The binder covers a largely nonpolar surface on the Alba-like domain-containing DNA/RNA-binding protein of Plasmodium. One target helix forms the center of this patch, bordered by a second helix, neighboring strands and loops. The 67-residue minibinder meets it with a helix, two strands and nearby loops.

Target sequence: MNQKTSYKLLLDTKPSKIQNHVNDCLEKMIMGEVEIIARNYAIPKAFSVLEVLKTKVPDLNYSIKYNNLEATGPDRRQLLEINISVSFKK

Starting binder: EERVSASEIAEEISEVYETSLPGYTVSRYLEDENTLYAFVYDKNGNLVIRFIFDKDTQTLKPKEEKQ

Predicted starting complex, target first:
Amino acid sequence: MNQKTSYKLLLDTKPSKIQNHVNDCLEKMIMGEVEIIARNYAIPKAFSVLEVLKTKVPDLNYSIKYNNLEATGPDRRQLLEINISVSFKK
Amino acid sequence: EERVSASEIAEEISEVYETSLPGYTVSRYLEDENTLYAFVYDKNGNLVIRFIFDKDTQTLKPKEEKQ
């Protein structure tokens, strides 16, 4: 098996408890970096998870990457995706 | 496909922050019936992030505040 140091948590707009996502992140962060991925209307959920993590983890190591996904069809809308990488500080 | 209202976006932002972060508040402002600003404040009243939603383009963009 190829060695992987990251776990991906994909968030969507379906009802969910933020605390469950936070707990998943904390659990997986023991194993390495966690990537929180969200698009458009799920983005606030991702940032709320990050904010909770910041209050629970001193010196949380995190970075945020913004991706503009290709606009398709006549719907001029640009779809935004974010990738929040979190890990324990070294 | 499914278009959402500014009220729906604002309620979702309030829900995800206020239910998970004690003392956080979300303020909203709708400009020209088209652009929603949602401001998230921590328990000390510091602005931590704002969200900007454009009804016409159905785009939601975050703007982090420096800490």

The target's central helix presents P44, F47, S48, E51 and V52, and the loop before it carries Y41. Each trial swaps one or more binder residues in the best design so far. All structures, and every verdict on how a swap affects binding, are computed rather than measured.

## Trial 1: L60->F

L60->F is predicted to diminish binding sharply. Binder L60, on the fourth strand, rests against target Y41 and P44, whereas the variant cannot be placed reliably on the target. The aromatic ring may be too bulky for this space, and leucine stays.

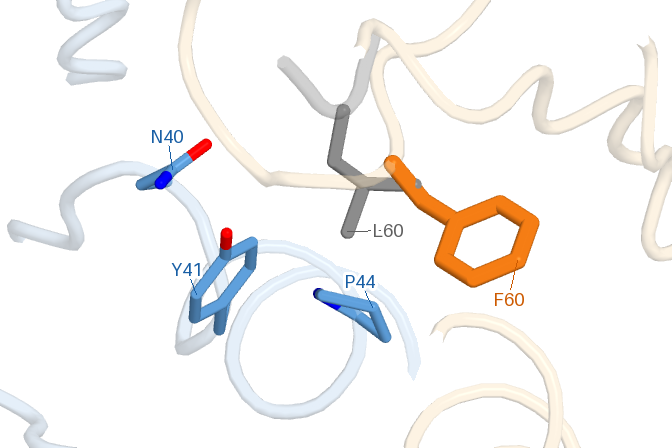
L60->F laid onto the earlier pose, with the old side chain gray, the new one orange and target N40, Y41 and P44 blue. Dashes in these pictures mark polar contacts in a single prediction; a bond that most other predictions lack is treated as absent in the text.

## Trial 2: L21->G

L21->G is expected to hurt badly. L21, in the loop after the binder's helix, lies against target E51 and V52. Glycine removes that side chain and may loosen the loop. No convincing complex emerges, and the swap is dropped.

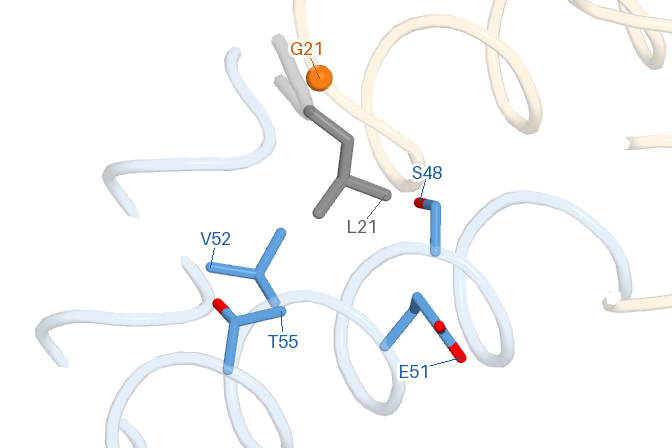
L21->G laid onto the earlier pose, with target S48, E51, V52 and T55.

## Trial 3: Y17->S

With Y17->S, predicted binding is greatly reduced. Y17 extends from the binder's helix over target F47 and S48, a surface that serine is probably too small to cover. The variant's placement is uncertain, and tyrosine is retained.

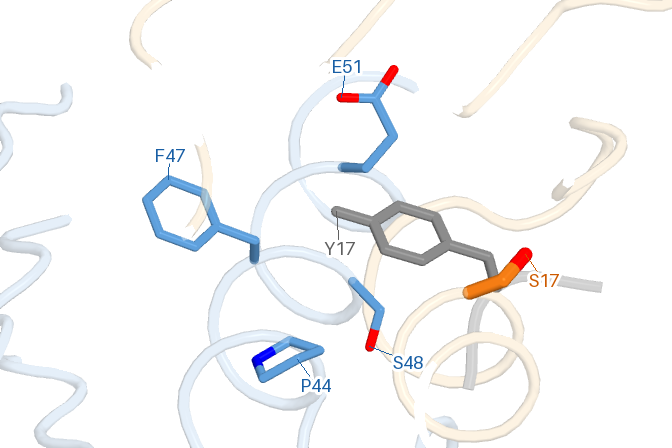
Y17->S laid onto the earlier pose, with target P44, F47, S48 and E51.

## Trial 4: E12->G

E12->G is predicted to be harmless. E12, on the binder's helix, only grazes target K45, and glycine makes no lasting contact. Binder E64 also loses its contact with target F47. The acidic side chain at position 12 appears dispensable, but with no gain the swap is not kept.

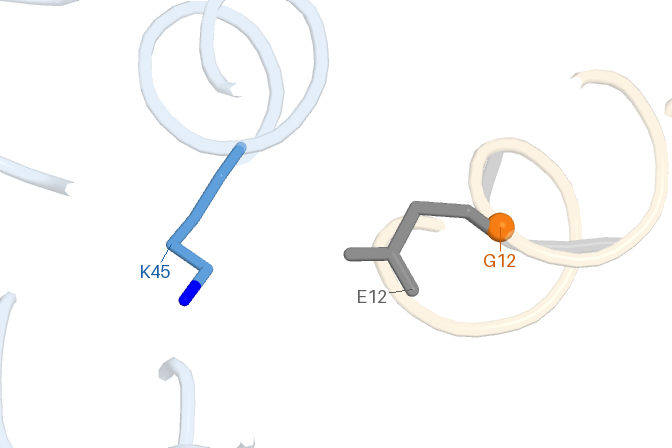
E12->G beside target K45.

## Trial 5: V16->L and D32->S

Together, V16->L and D32->S leave predicted binding essentially unchanged. On the binder's helix, V16 touches target I18, P44, K45 and S48. Leucine keeps all but S48, whose backbone gains a hydrogen bond from binder Y17, so loss and gain may offset each other. Binder loop position 32 has no persistent target contact as either residue. Neither swap is carried forward.

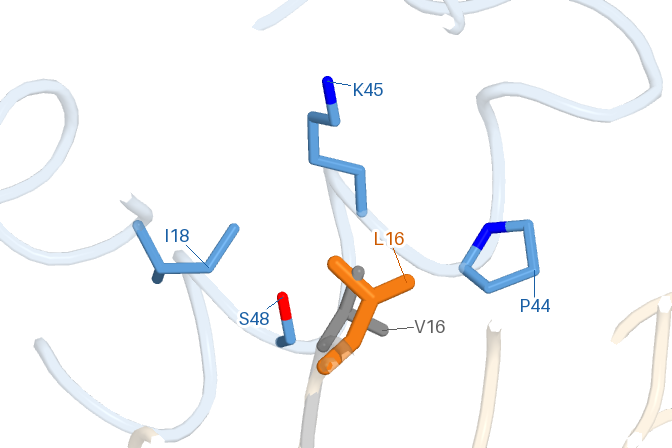
V16->L among target I18, P44, K45 and S48.

## Trial 6: V4->R

V4->R is predicted to destabilize the complex severely. V4, in the binder's N-terminal loop, sits against target Y41, but the arginine variant has no dependable bound position. A long, charged side chain may suit this nonpolar contact poorly. The swap is discarded.

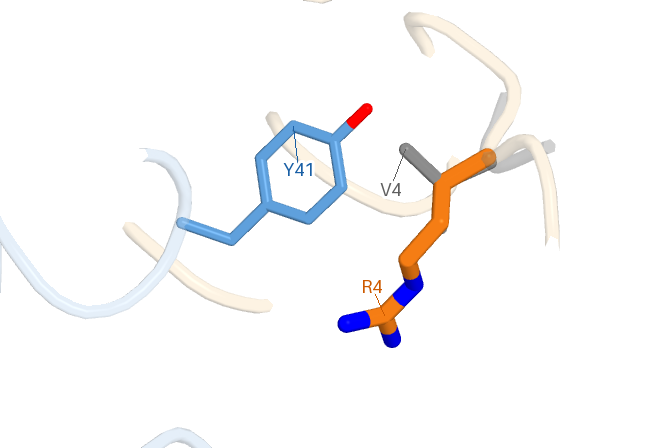
V4->R laid onto the earlier pose, with target Y41.

## Trial 7: L21->K and P62->S

The pair L21->K and P62->S is predicted to be very harmful. Binder L21 contacts target E51 and V52, while P62, on the binder's fourth strand, nestles among target I43, F47, Y66 and L80. Both swaps put polar groups into nonpolar packing, which may explain why no clear binding mode remains. Their effects cannot be separated, and both are dropped.

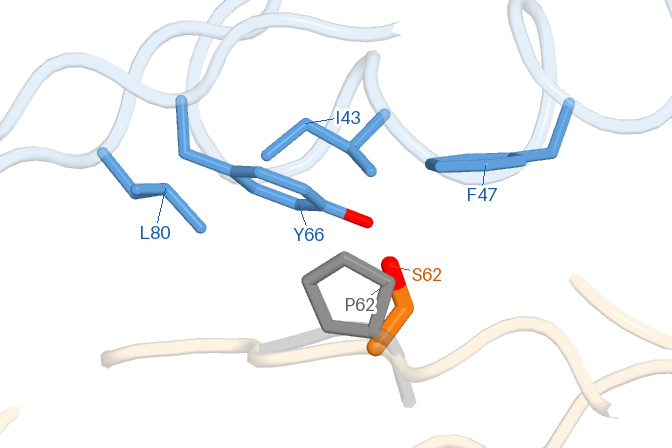
P62->S laid onto the earlier pose, with target I43, F47, Y66 and L80.

## Trial 8: L21->D

Predicted binding is much reduced by L21->D. Aspartate would put a negative charge where leucine meets target E51 and V52, and the variant cannot be positioned with confidence. Repulsion may contribute, but glycine also fares poorly here, so lost hydrophobic packing is the likelier common cause. Leucine remains.

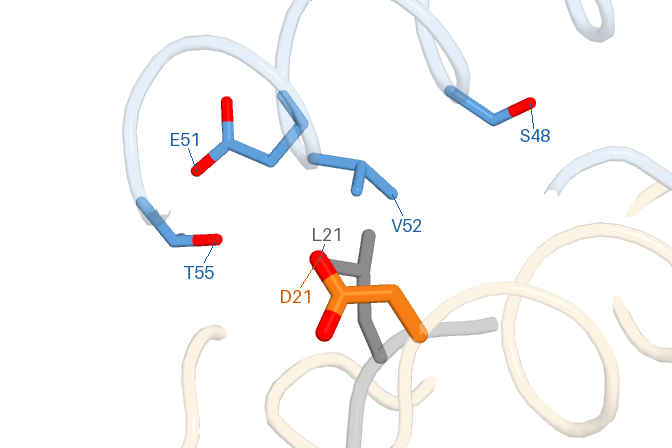
L21->D laid onto the earlier pose, with target S48, E51, V52 and T55.

## Trial 9: Y24->R and L60->I

Combining Y24->R with L60->I is expected to hurt considerably. Binder loop residue Y24 leans on target E51 and hydrogen-bonds to it, and binder L60 meets target Y41 and P44. Although arginine could in principle pair with E51 and isoleucine is still hydrophobic, no reliable complex results. This trial alone cannot apportion the loss, and the pair is set aside.

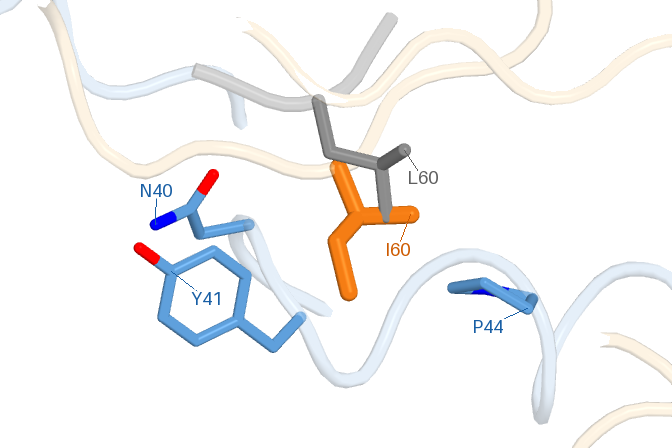
L60->I laid onto the earlier pose, with target N40, Y41 and P44.

## Trial 10: V4->M

V4->M is predicted to boost binding. Like valine, methionine lies against target Y41, and its flexible, uncharged side chain may fit the ring better. Meanwhile, Y41 loses its contact with binder F53 and its backbone hydrogen bond with binder Q58, so the contacts alone do not explain the gain. This variant becomes the best design so far.

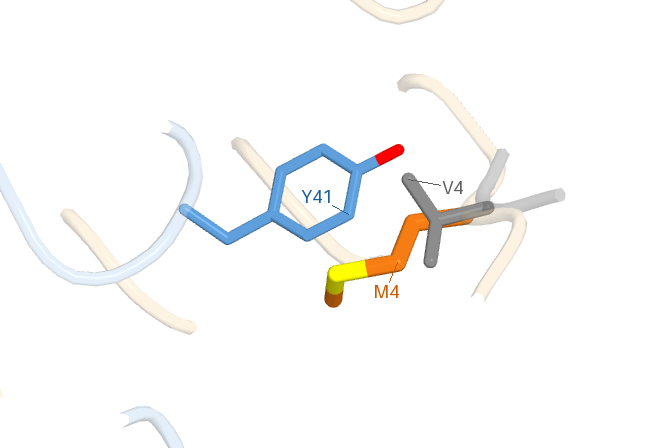
V4->M beside target Y41.

## Trial 11: I9->P and T57->S

I9->P with T57->S is predicted to diminish binding greatly. I9, on the binder's helix, contacts target Y41, while binder loop residue T57 only brushes target R77. The variant lacks a well-defined placement. Proline disrupting the helix is a plausible cause, though neither swap is tested alone. Neither is kept.

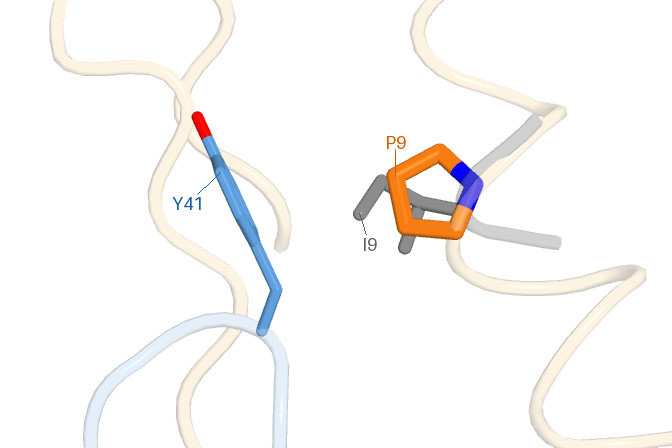
I9->P laid onto the earlier pose, with target Y41.

## Trial 12: L60->I

On its own, L60->I is predicted to stabilize the complex. In the design carrying M4, binder L60 contacts target N40 and P44 and forms a backbone hydrogen bond to N40. Isoleucine preserves these and adds target Y41, perhaps because branching nearer the backbone suits the space, although binder Q58 loses contact with target R77. The swap is carried forward. It also points to Y24->R as the problem in trial 9, though that design still had V4.

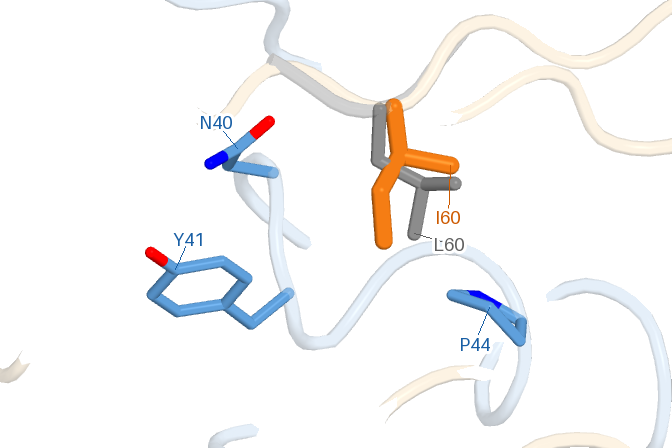
L60->I beside target N40, Y41 and P44.

## Trial 13: E12->K

E12->K is predicted to be highly harmful. Binder E12 makes only glancing contact with target K45, yet the lysine variant yields no trustworthy bound arrangement. Since glycine is tolerated here, the likely cause is the new positive charge near K45 rather than loss of the acid. Glutamate stays.

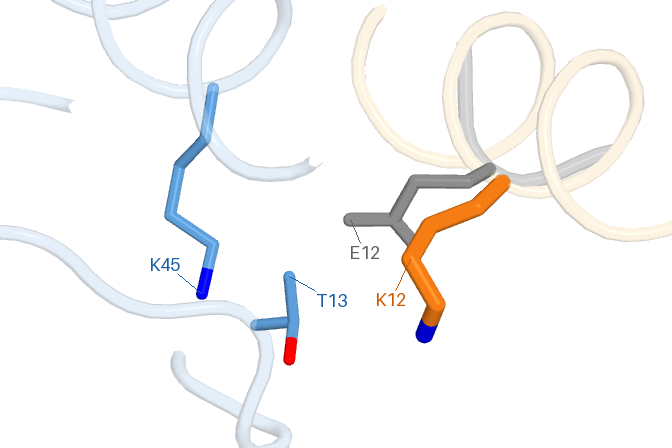
E12->K laid onto the earlier pose, with target T13 and K45.

## Trial 14: S27->K

Predicted binding is about the same after S27->K. This position, on the binder's first strand, does not consistently touch the target as serine or lysine, which probably explains the tolerance. The swap is not adopted.

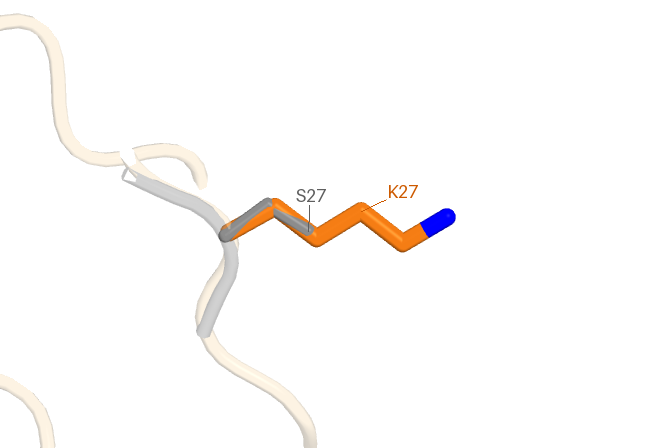
S27->K, with no target residue close enough to be drawn.

## Trial 15: F51->Y

F51->Y is expected to hurt severely. F51, on the binder's third strand, presses against target P44 and F47, whereas the variant has no reliable placement. Tyrosine adds only a hydroxyl, which may be costly to bury or too large for this nonpolar site. Phenylalanine is retained.

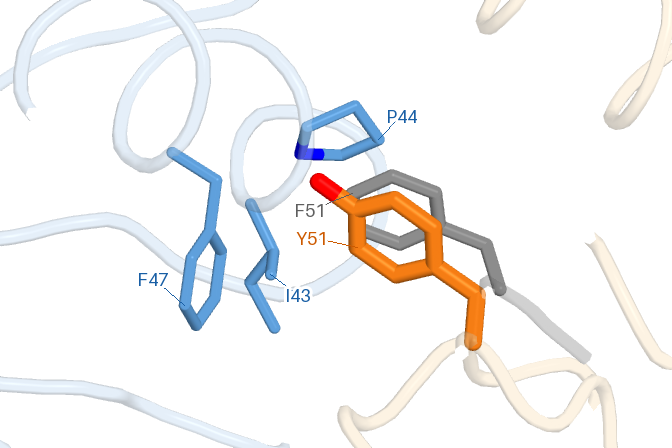
F51->Y beside target I43, P44 and F47.

## Trial 16: E2->P and E64->P

Together, E2->P and E64->P are predicted to be helpful. In the binder's N-terminal loop, E2 makes a backbone hydrogen bond to target Y41, which P2 merely skims. On the fourth strand, binder position 64 contacts target F47 before and after, while binder P62 loses target Y66. These contacts do not account for the gain. Stiffening the backbone or removing charge might, but neither swap can be credited alone. Both are kept.

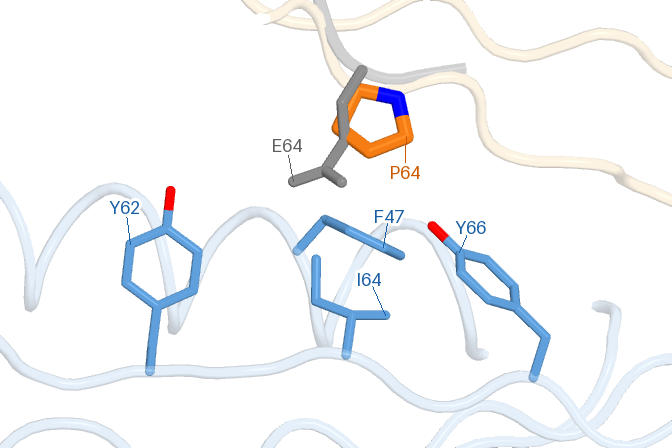
Binder E64->P with target F47, Y62, I64 and Y66.

## The final design and the target's preferences

The best design overall carries E2->P, V4->M, L60->I and E64->P, and its predicted binding is greatly improved over the start.

Final binder: EPRMSASEIAEEISEVYETSLPGYTVSRYLEDENTLYAFVYDKNGNLVIRFIFDKDTQTIKPKPEKQ

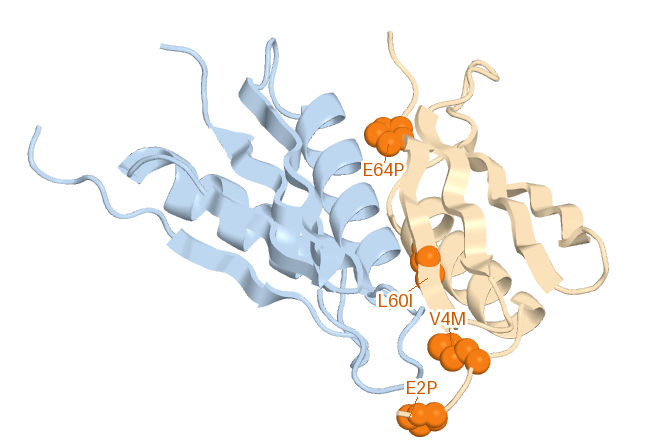
The whole final complex, with the target pale blue, the binder pale orange and side chains that differ from the start as orange spheres.

The predictions favor closely fitted hydrophobic cover along the target's central helix and the loop before it. Target Y41 takes nonpolar side chains from binder M4, I9 and I60, and target P44 is covered by binder I13, V16, F51 and I60. Target F47 is surrounded by binder Y17, I49, F51, P62 and P64. Farther along, target E51 and V52 favor leucine at binder position 21. Hydrogen bonds edge the patch, from binder Y24 to target E51, T57 to target R77, Q58 to target N40 and Y41, and I60 to target N40.

The favored changes are modest: methionine at binder position 4, isoleucine at 60, and prolines at 2 and 64 as a pair. The predictions disfavor shrinking Y17, replacing L21 with glycine or an acid, placing phenylalanine at 60, adding a hydroxyl to F51, and introducing positive charge at 4 or 12. Less certainly, because the evidence comes from paired swaps, they also favor leaving binder I9, Y24 and P62 intact.